Fitting a minibinder to the charged and greasy face of a NadR/Ttd14 domain

Charged side chains give up water reluctantly, while hydrophobic ones are best buried, and this site on an alphaproteobacterial NadR/Ttd14 AAA domain-containing protein mixed the two. Arginines and acidic residues lay beside valine, leucine and phenylalanine, posing a chemical puzzle for a helical binder of 93 residues.

Target sequence: MPRFVITGASGAGKTTLLNSLKLFGYDCREEVGRQVVREQLLTGGVALPDKDAVAFRDLLFERSTAAFDVAPSSPDAVVFHDRSFLEAIAYNRIIGAPVSEEMIAAVRARRFADPVFVCAPWEKIFESDAERTHDFEFACRDFEANDAVYRAFGYELIEVPQTPVEERARFVIEQAERSLQI

Starting binder: DSAFREKLREVADAIIDLIRSGEASELTKEEIEEMKATYKKLADKQGGEDEKLAEALEKMLEYIEKMLNAEDPEELAEYLFEFLRVILEYLDQ

The predicted pose of the binder on its target:
């Protein structure tokens, strides 16, 4: 079952790329981290990095593995995941918590296809307002942490060119087809 | 209007990503002052036509001021969470 990851820091153009892939008809599984933060804030939950970082990591991992486990529409359908459960592992570096044997087993049971598509931070995307003045620096740190985890688990990474979204989508599709020889 | 709501959505997503990365408490006073200036201009340009938006913007500026006066990183992060909550509740309407 061909599942590919598209990862990247905030503001790296990942959302526009995923929306374009959806327009090409691909199954795209939305990243869970924004959903978790949104839900916890709106419900008064404590599973947030600055309140209960371990609870946040656990919820992020649980929902990310559940997203992986959703069956595709057909056995040969290509699925693009917006981030993955491995990014909950990257979060462990921030909180200093050990990765449990259960988490390791869950990671080993679930394998994405090579390559992992990486959207590197793109300074031009960060030009629009005051909240984004320093977002590029944060995006770079997030990018480096996630890049390291994917490599640690043996994934091949390929950087998506910093080109217009239509060209980026075609690049991703062509690389995915080449990987699957379709 | 729709362009303004989309910009708020982009801002919310950026802050959500900051929180997800565990870096909410690393905002500097300079960054918070830039936020204040930006949202004050948005409040002034609103024109009072949307009372719910005007109330949301007023609450947003209140939490930005609290972030500027926060005594420690935990308090700063809590005010950022409240700021984001105001945006999200407005956008859910």

Every structure and binding outcome here came from computation rather than measurement. Each variant was built on the best design so far, the current lead, and compared with it. Mutations always refer to the binder.

1. Incorporating Arg20Tyr was predicted to boost affinity. In helix 1, the arginine had formed a salt bridge with target Glu31 but also sat near the like charge of target Arg83. Tyrosine kept the packing on target Gly33 and Phe56, reached Leu60 and made a backbone hydrogen bond with Tyr91. Removing a charge from this partly hydrophobic spot plausibly helped, even though binder Asp13 lost its salt bridge to target Arg34. This became the current lead.

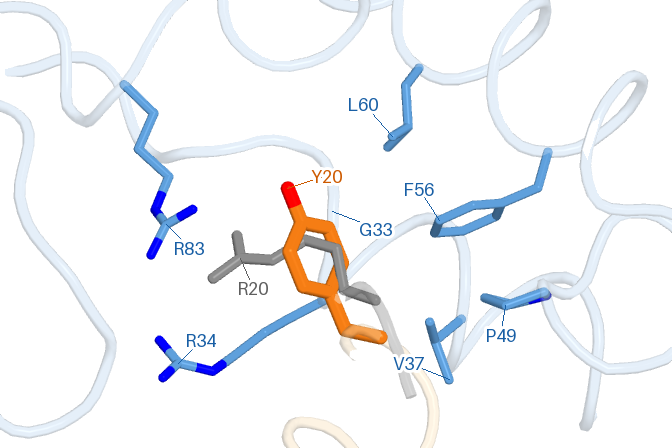
Arg20Tyr near target Phe56, Leu60 and Arg83, with the old side chain gray, the new one orange and target residues blue. Only one of the repeated predictions is pictured each time, with dashes for its possible hydrogen bonds; the discussion ignores those that don't recur across predictions.

2. The Ile16Val change was neutral for predicted binding. Isoleucine in helix 1 had rested against target Arg34 and Val37, and valine did the same while also touching Arg38. A slightly smaller branched hydrophobe apparently served equally well. The current lead kept isoleucine.

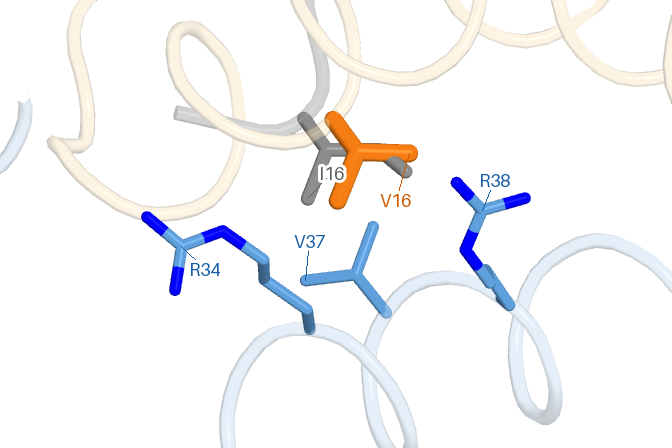
Ile16Val beside target Arg34, Val37 and Arg38.

3. For Asp13Gly, Glu31Ala, Glu34Asp and Leu84Tyr together, the computed verdict was strongly unfavorable. The complex could no longer be modelled reliably. Previously, binder Asp13 had paired with target Arg38, binder Glu31 had hydrogen-bonded to target His134, and binder Leu84 had leaned on target Leu41. Disturbing any of these could have been costly.

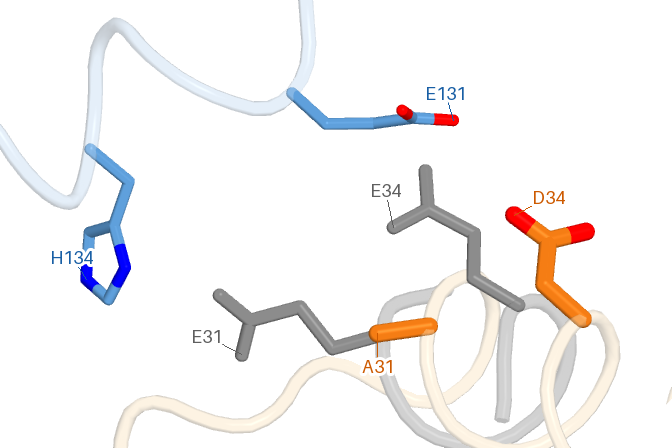
Glu34Asp and Glu31Ala overlaid on the earlier pose, with target Glu131 and His134.

4. When Leu18Thr, Tyr20Ala, Phe81Met and Arg85Lys were applied, the modelled interaction strengthened. Ala20 only grazed the target, so the tyrosine's packing was evidently dispensable in this combination. In helix 4, Met81 retained the phenylalanine's contacts with target Leu41 and Lys51, while positions 18 and 85 made little or no contact. Binder Asp13 regained its salt bridge to target Arg34 and binder Ala77 met target Asp50, although binder Glu78 lost its pairing with target Lys51. No mutation could be credited alone, and all four entered the current lead.

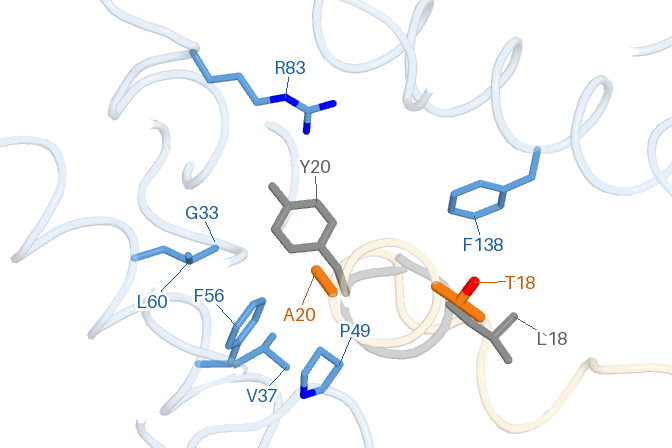
Tyr20Ala and Leu18Thr, with target Val37, Phe56 and Phe138.

5. The combination of Gly22His, Glu26Met, Glu31Arg and Lys85Phe was likely to be highly detrimental to binding. Yet each new side chain found a partner on the target: His22 hydrogen-bonded to Pro49 and Tyr91, Met26 lay against His134 and Phe138, Arg31 turned a repulsion from Asp135 into a salt bridge, and Phe85 reached Leu42. These contacts did not explain the loss, though replacing a loop glycine may have strained the binder.

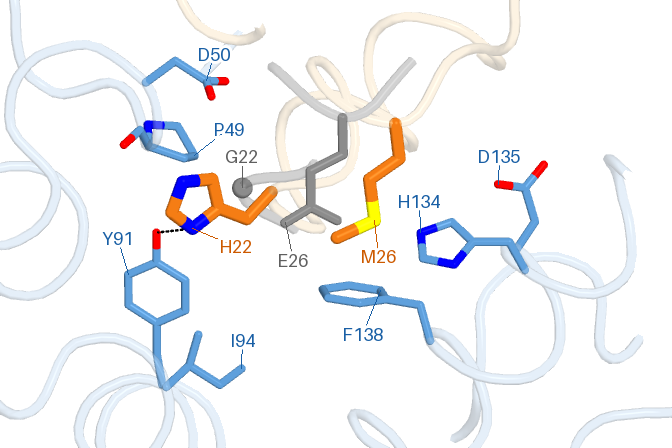
Gly22His and Glu26Met, with target Pro49, Tyr91, His134 and Phe138.

6. Next to the current lead, the Ala20Ser variant was predicted to bind worse. Like alanine, serine only brushed target Val37, Pro49, Phe56 and Tyr91, now with Gly33 as well. Its hydroxyl may have been poorly satisfied in these largely nonpolar surroundings, and serine also supports a helix less well than alanine.

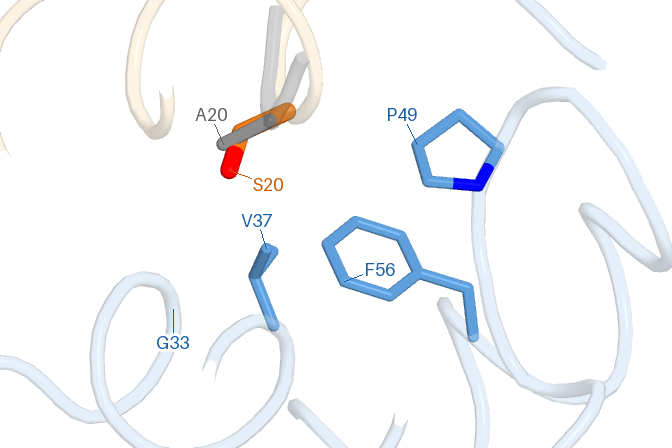
Ala20Ser among target Gly33, Val37, Pro49 and Phe56.

7. Introducing Asp13Glu, Asp17Met, Ile19Lys and Glu89Asp was expected to reduce affinity sharply. No dependable bound arrangement emerged. Binder Asp17 had made a hydrogen bond to target Ser10 and a salt bridge to Arg34, and methionine could not replace that charge. Lysine also put a charge where binder Ile19 had covered target Val37. Both were plausible culprits, but neither was tested alone.

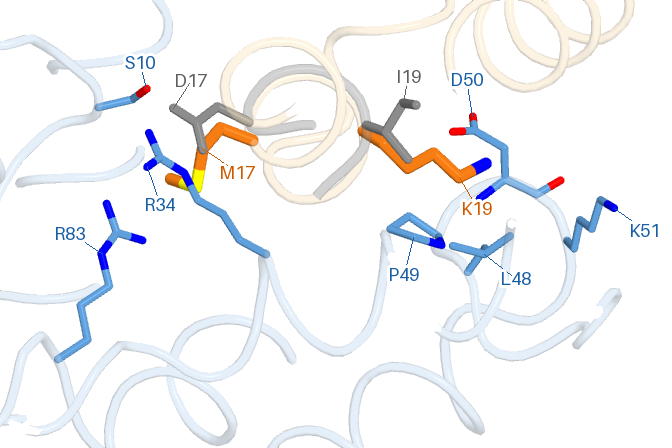
Ile19Lys and Asp17Met overlaid on the earlier pose, with target Ser10, Arg34 and Pro49.

8. The Glu26Asp, Ala77Trp, Leu88Tyr and Glu89Leu changes badly hurt predicted binding. The binder shifted on the target. Binder Leu88 had spanned target Arg38 and Leu42, whereas tyrosine held only Arg38, leaving Leu42 to the new Leu89. Binder Asp26 approached the like charge of target Asp135, and Trp77 still lay on target Asp50. Added bulk along helix 4 may have unseated the binder.

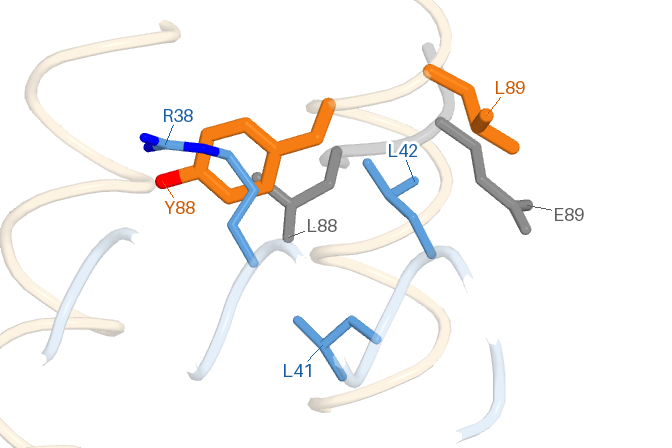
Leu88Tyr and Glu89Leu, with target Arg38, Leu41 and Leu42.

9. Looking at Ile19Leu, Ser25Arg, Ala77Asn and Met81Trp, the modelled result was very unfavorable. Tryptophan spread across target Val37, Leu41, Leu48 and Pro49 and hydrogen-bonded to Asp50, while binder Arg25 paired with target Asp135. However, Leu19 left target Val37, and Asn77 scarcely reached target Asp50. The large ring may have displaced useful packing, but the cause remained unresolved.

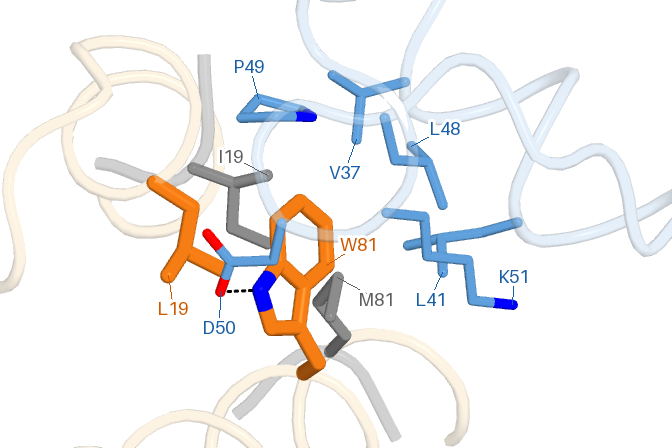
Met81Trp and Ile19Leu, with target Val37, Leu41, Leu48 and Asp50.

10. With Asp13Glu, Glu23Asp, Ala24Ile and Leu84Ala in place, computed binding weakened. Glu13 kept the salt bridge to target Arg38 but lost Arg34, suggesting that length mattered as well as charge. The shorter Asp23 no longer lay on target Phe138, and Ala84 hardly reached target Leu41. Ile24, like the alanine before it, just skimmed target Asp50.

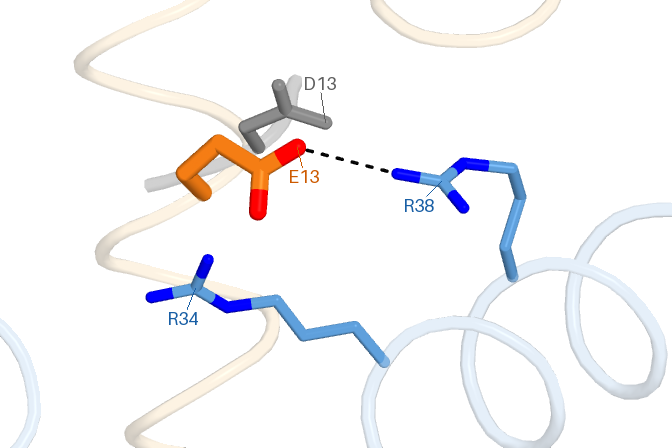
Asp13Glu beside target Arg34 and Arg38.

11. Relative to the current lead, Glu34Tyr was likely to be severely detrimental to binding. This helix 2 glutamate had made no lasting target contact, and tyrosine merely grazed target Asp129 and Glu131. Binder Glu31 even gained a hydrogen bond to target His134. Nothing in the contacts accounted for so large a drop.

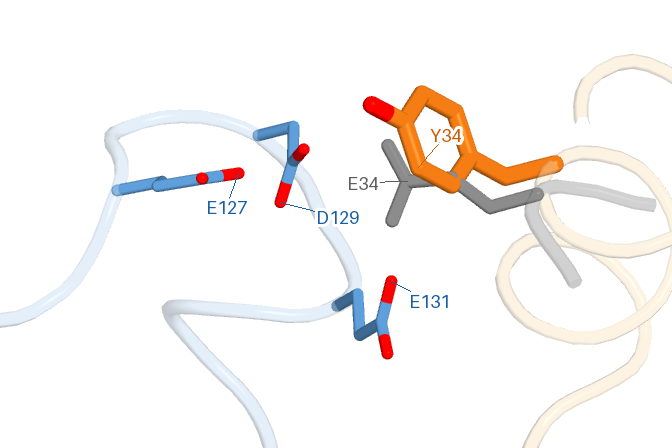
Glu34Tyr near target Glu127, Asp129 and Glu131.

12. The variant carrying Ala3Glu, Glu23Gln, Met35Leu and Glu49Leu was predicted to bind better than the current lead. Only loop position 23 touched the target, with glutamine resting on Phe138 as glutamate had. A neutral amide might suit that aromatic surface, but the other mutations could equally have acted through the binder's fold. All four were carried forward.

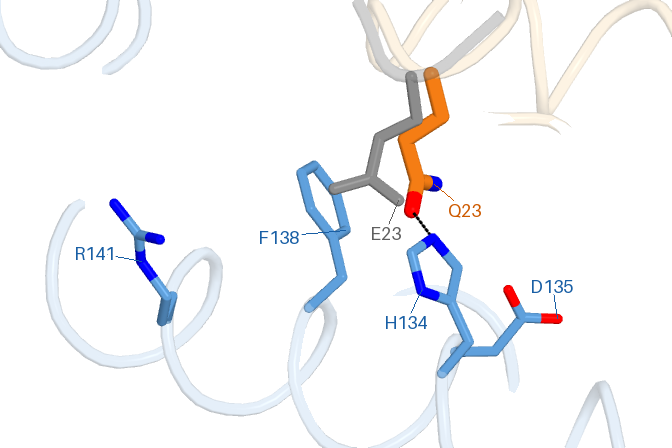
Glu23Gln near target His134, Asp135, Phe138 and Arg141.

13. Incorporating Ala24Asn, Glu34Asp, Lys85Arg and Leu88Met was predicted to cut affinity substantially. Met88 stayed on target Arg38 but traded Leu42 for Leu41, while the other new residues made little or no contact. Binder Ala77 and Met81 lost their respective contacts with target Asp50 and Lys51. Helix 4 may have been seated less well against that loop.

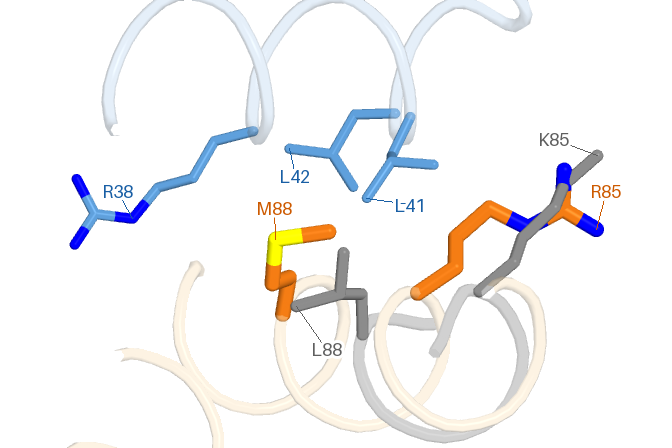
Leu88Met and Lys85Arg, with target Arg38, Leu41 and Leu42.

14. The Ile19Met, Ala20Val, Glu31Leu and Asp92Trp changes greatly harmed modelled binding. Met19 moved from target Val37 to Pro49, Val20 pressed on target Phe56, Trp92 settled on target Arg38, and Leu31 made no lasting contact. Meanwhile, binder Asp13 lost its salt bridge to Arg38, and helix 4 again let go of target Asp50 and Lys51. The new hydrophobic contacts apparently could not compensate.

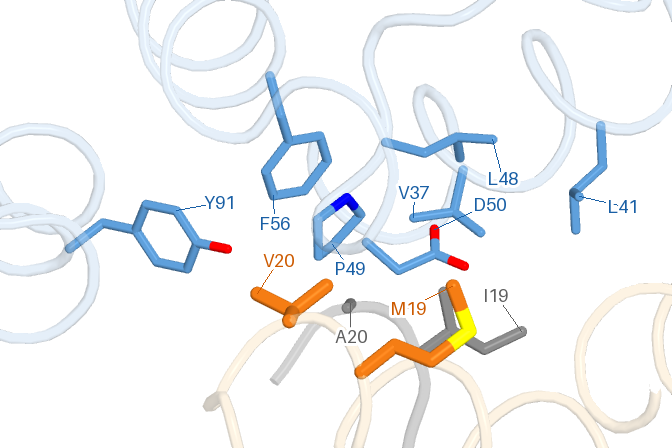
Ala20Val and Ile19Met, with target Val37, Pro49 and Phe56.

15. For Glu10Lys, the computed binding verdict was neutral. Neither side chain at this helix 1 position stayed in contact with the target, which probably explained why reversing the charge mattered little, although the binder's placement shifted. The current lead retained glutamate.

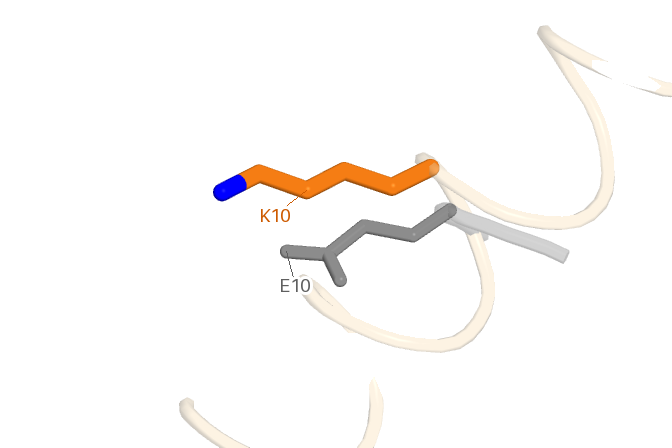
Glu10Lys, with no target residue close enough to be drawn.

16. When Asp13Asn, Ile16Ser, Ser21Pro and Gln23Glu were applied, predicted binding weakened. Asn13 still touched target Arg34 but lacked the charge for salt bridges to it or Arg38. Ser16 gave up target Val37, and Pro21, a poor helix former, lost serine's contact with target Phe138. Glu23 stayed on that ring. Any of these losses could have contributed.

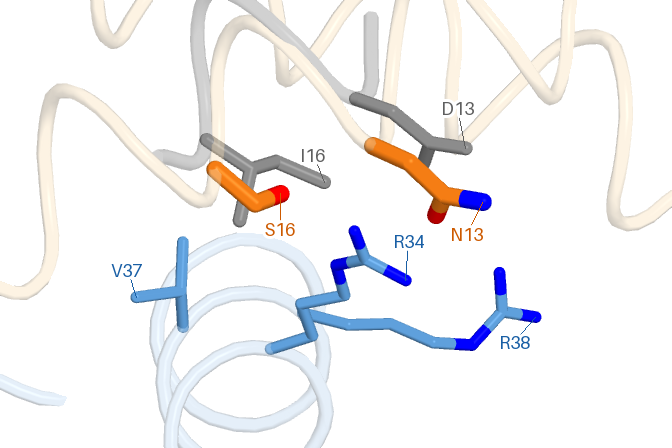
Ile16Ser and Asp13Asn, with target Arg34, Val37 and Arg38.

17. Together, Ile16Asp, Ala77His, Met81Asp and Asp92Tyr were expected to be deeply detrimental to binding. The model gave no trustworthy complex. Binder Ile16 and Met81 had covered target Val37 and Leu41, respectively, and burying carboxylates there would probably be expensive, especially with target Asp50 near position 81.

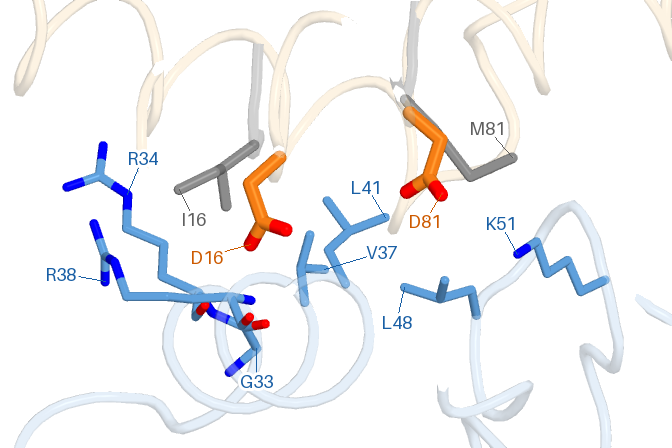
Ile16Asp and Met81Asp overlaid on the earlier pose, with target Val37, Leu41 and Lys51.

The best design overall was variant 12, predicted to bind far better than the start and with a confidently modelled interface. It carried Ala3Glu, Leu18Thr, Arg20Ala, Glu23Gln, Met35Leu, Glu49Leu, Phe81Met and Arg85Lys.

Final binder: DSEFREKLREVADAIIDTIASGQASELTKEEIEELKATYKKLADKQGGLDEKLAEALEKMLEYIEKMLNAEDPEELAEYLMEFLKVILEYLDQ

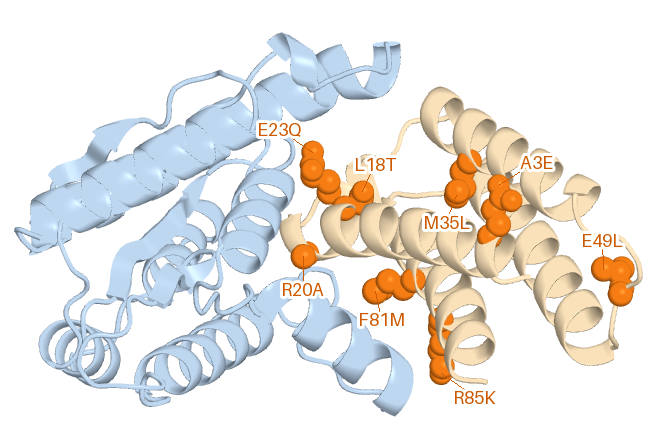
The final complex, with the target pale blue, the binder pale orange and side chains that differ from the start as orange spheres.

The predictions favored a binder that met the target's arginines with short acids and covered its hydrophobic patch with moderately sized aliphatic groups. On helix 1, that meant Asp13 pairing with target Arg34 and Arg38, Asp17 pairing with Arg34, and branched hydrophobes on target Val37: isoleucine or valine at 16, isoleucine at 19. At position 20, tyrosine beat arginine and alanine beat serine, while binder Ser21 and Gln23 lay against target Phe138. On helix 4, Ala77 and Met81 met the target loop around Asp50, Met81 and Leu84 covered target Leu41, and Leu88 spanned target Arg38 and Leu42.

The predictions disfavored serine at binder position 20 and tyrosine at 34, each tested alone. More tentatively, since the mutations came in groups, they argued against altering Asp13 or Asp17, putting polar or charged groups at 16, 19 or 81, and adding bulky aromatics at 77, 84 or 88 or tryptophan at 81. Extra contacts were a poor guide to computed binding, and the favored design preserved the aspartate pairings and the aliphatic cover over target Val37, Leu41 and Leu42.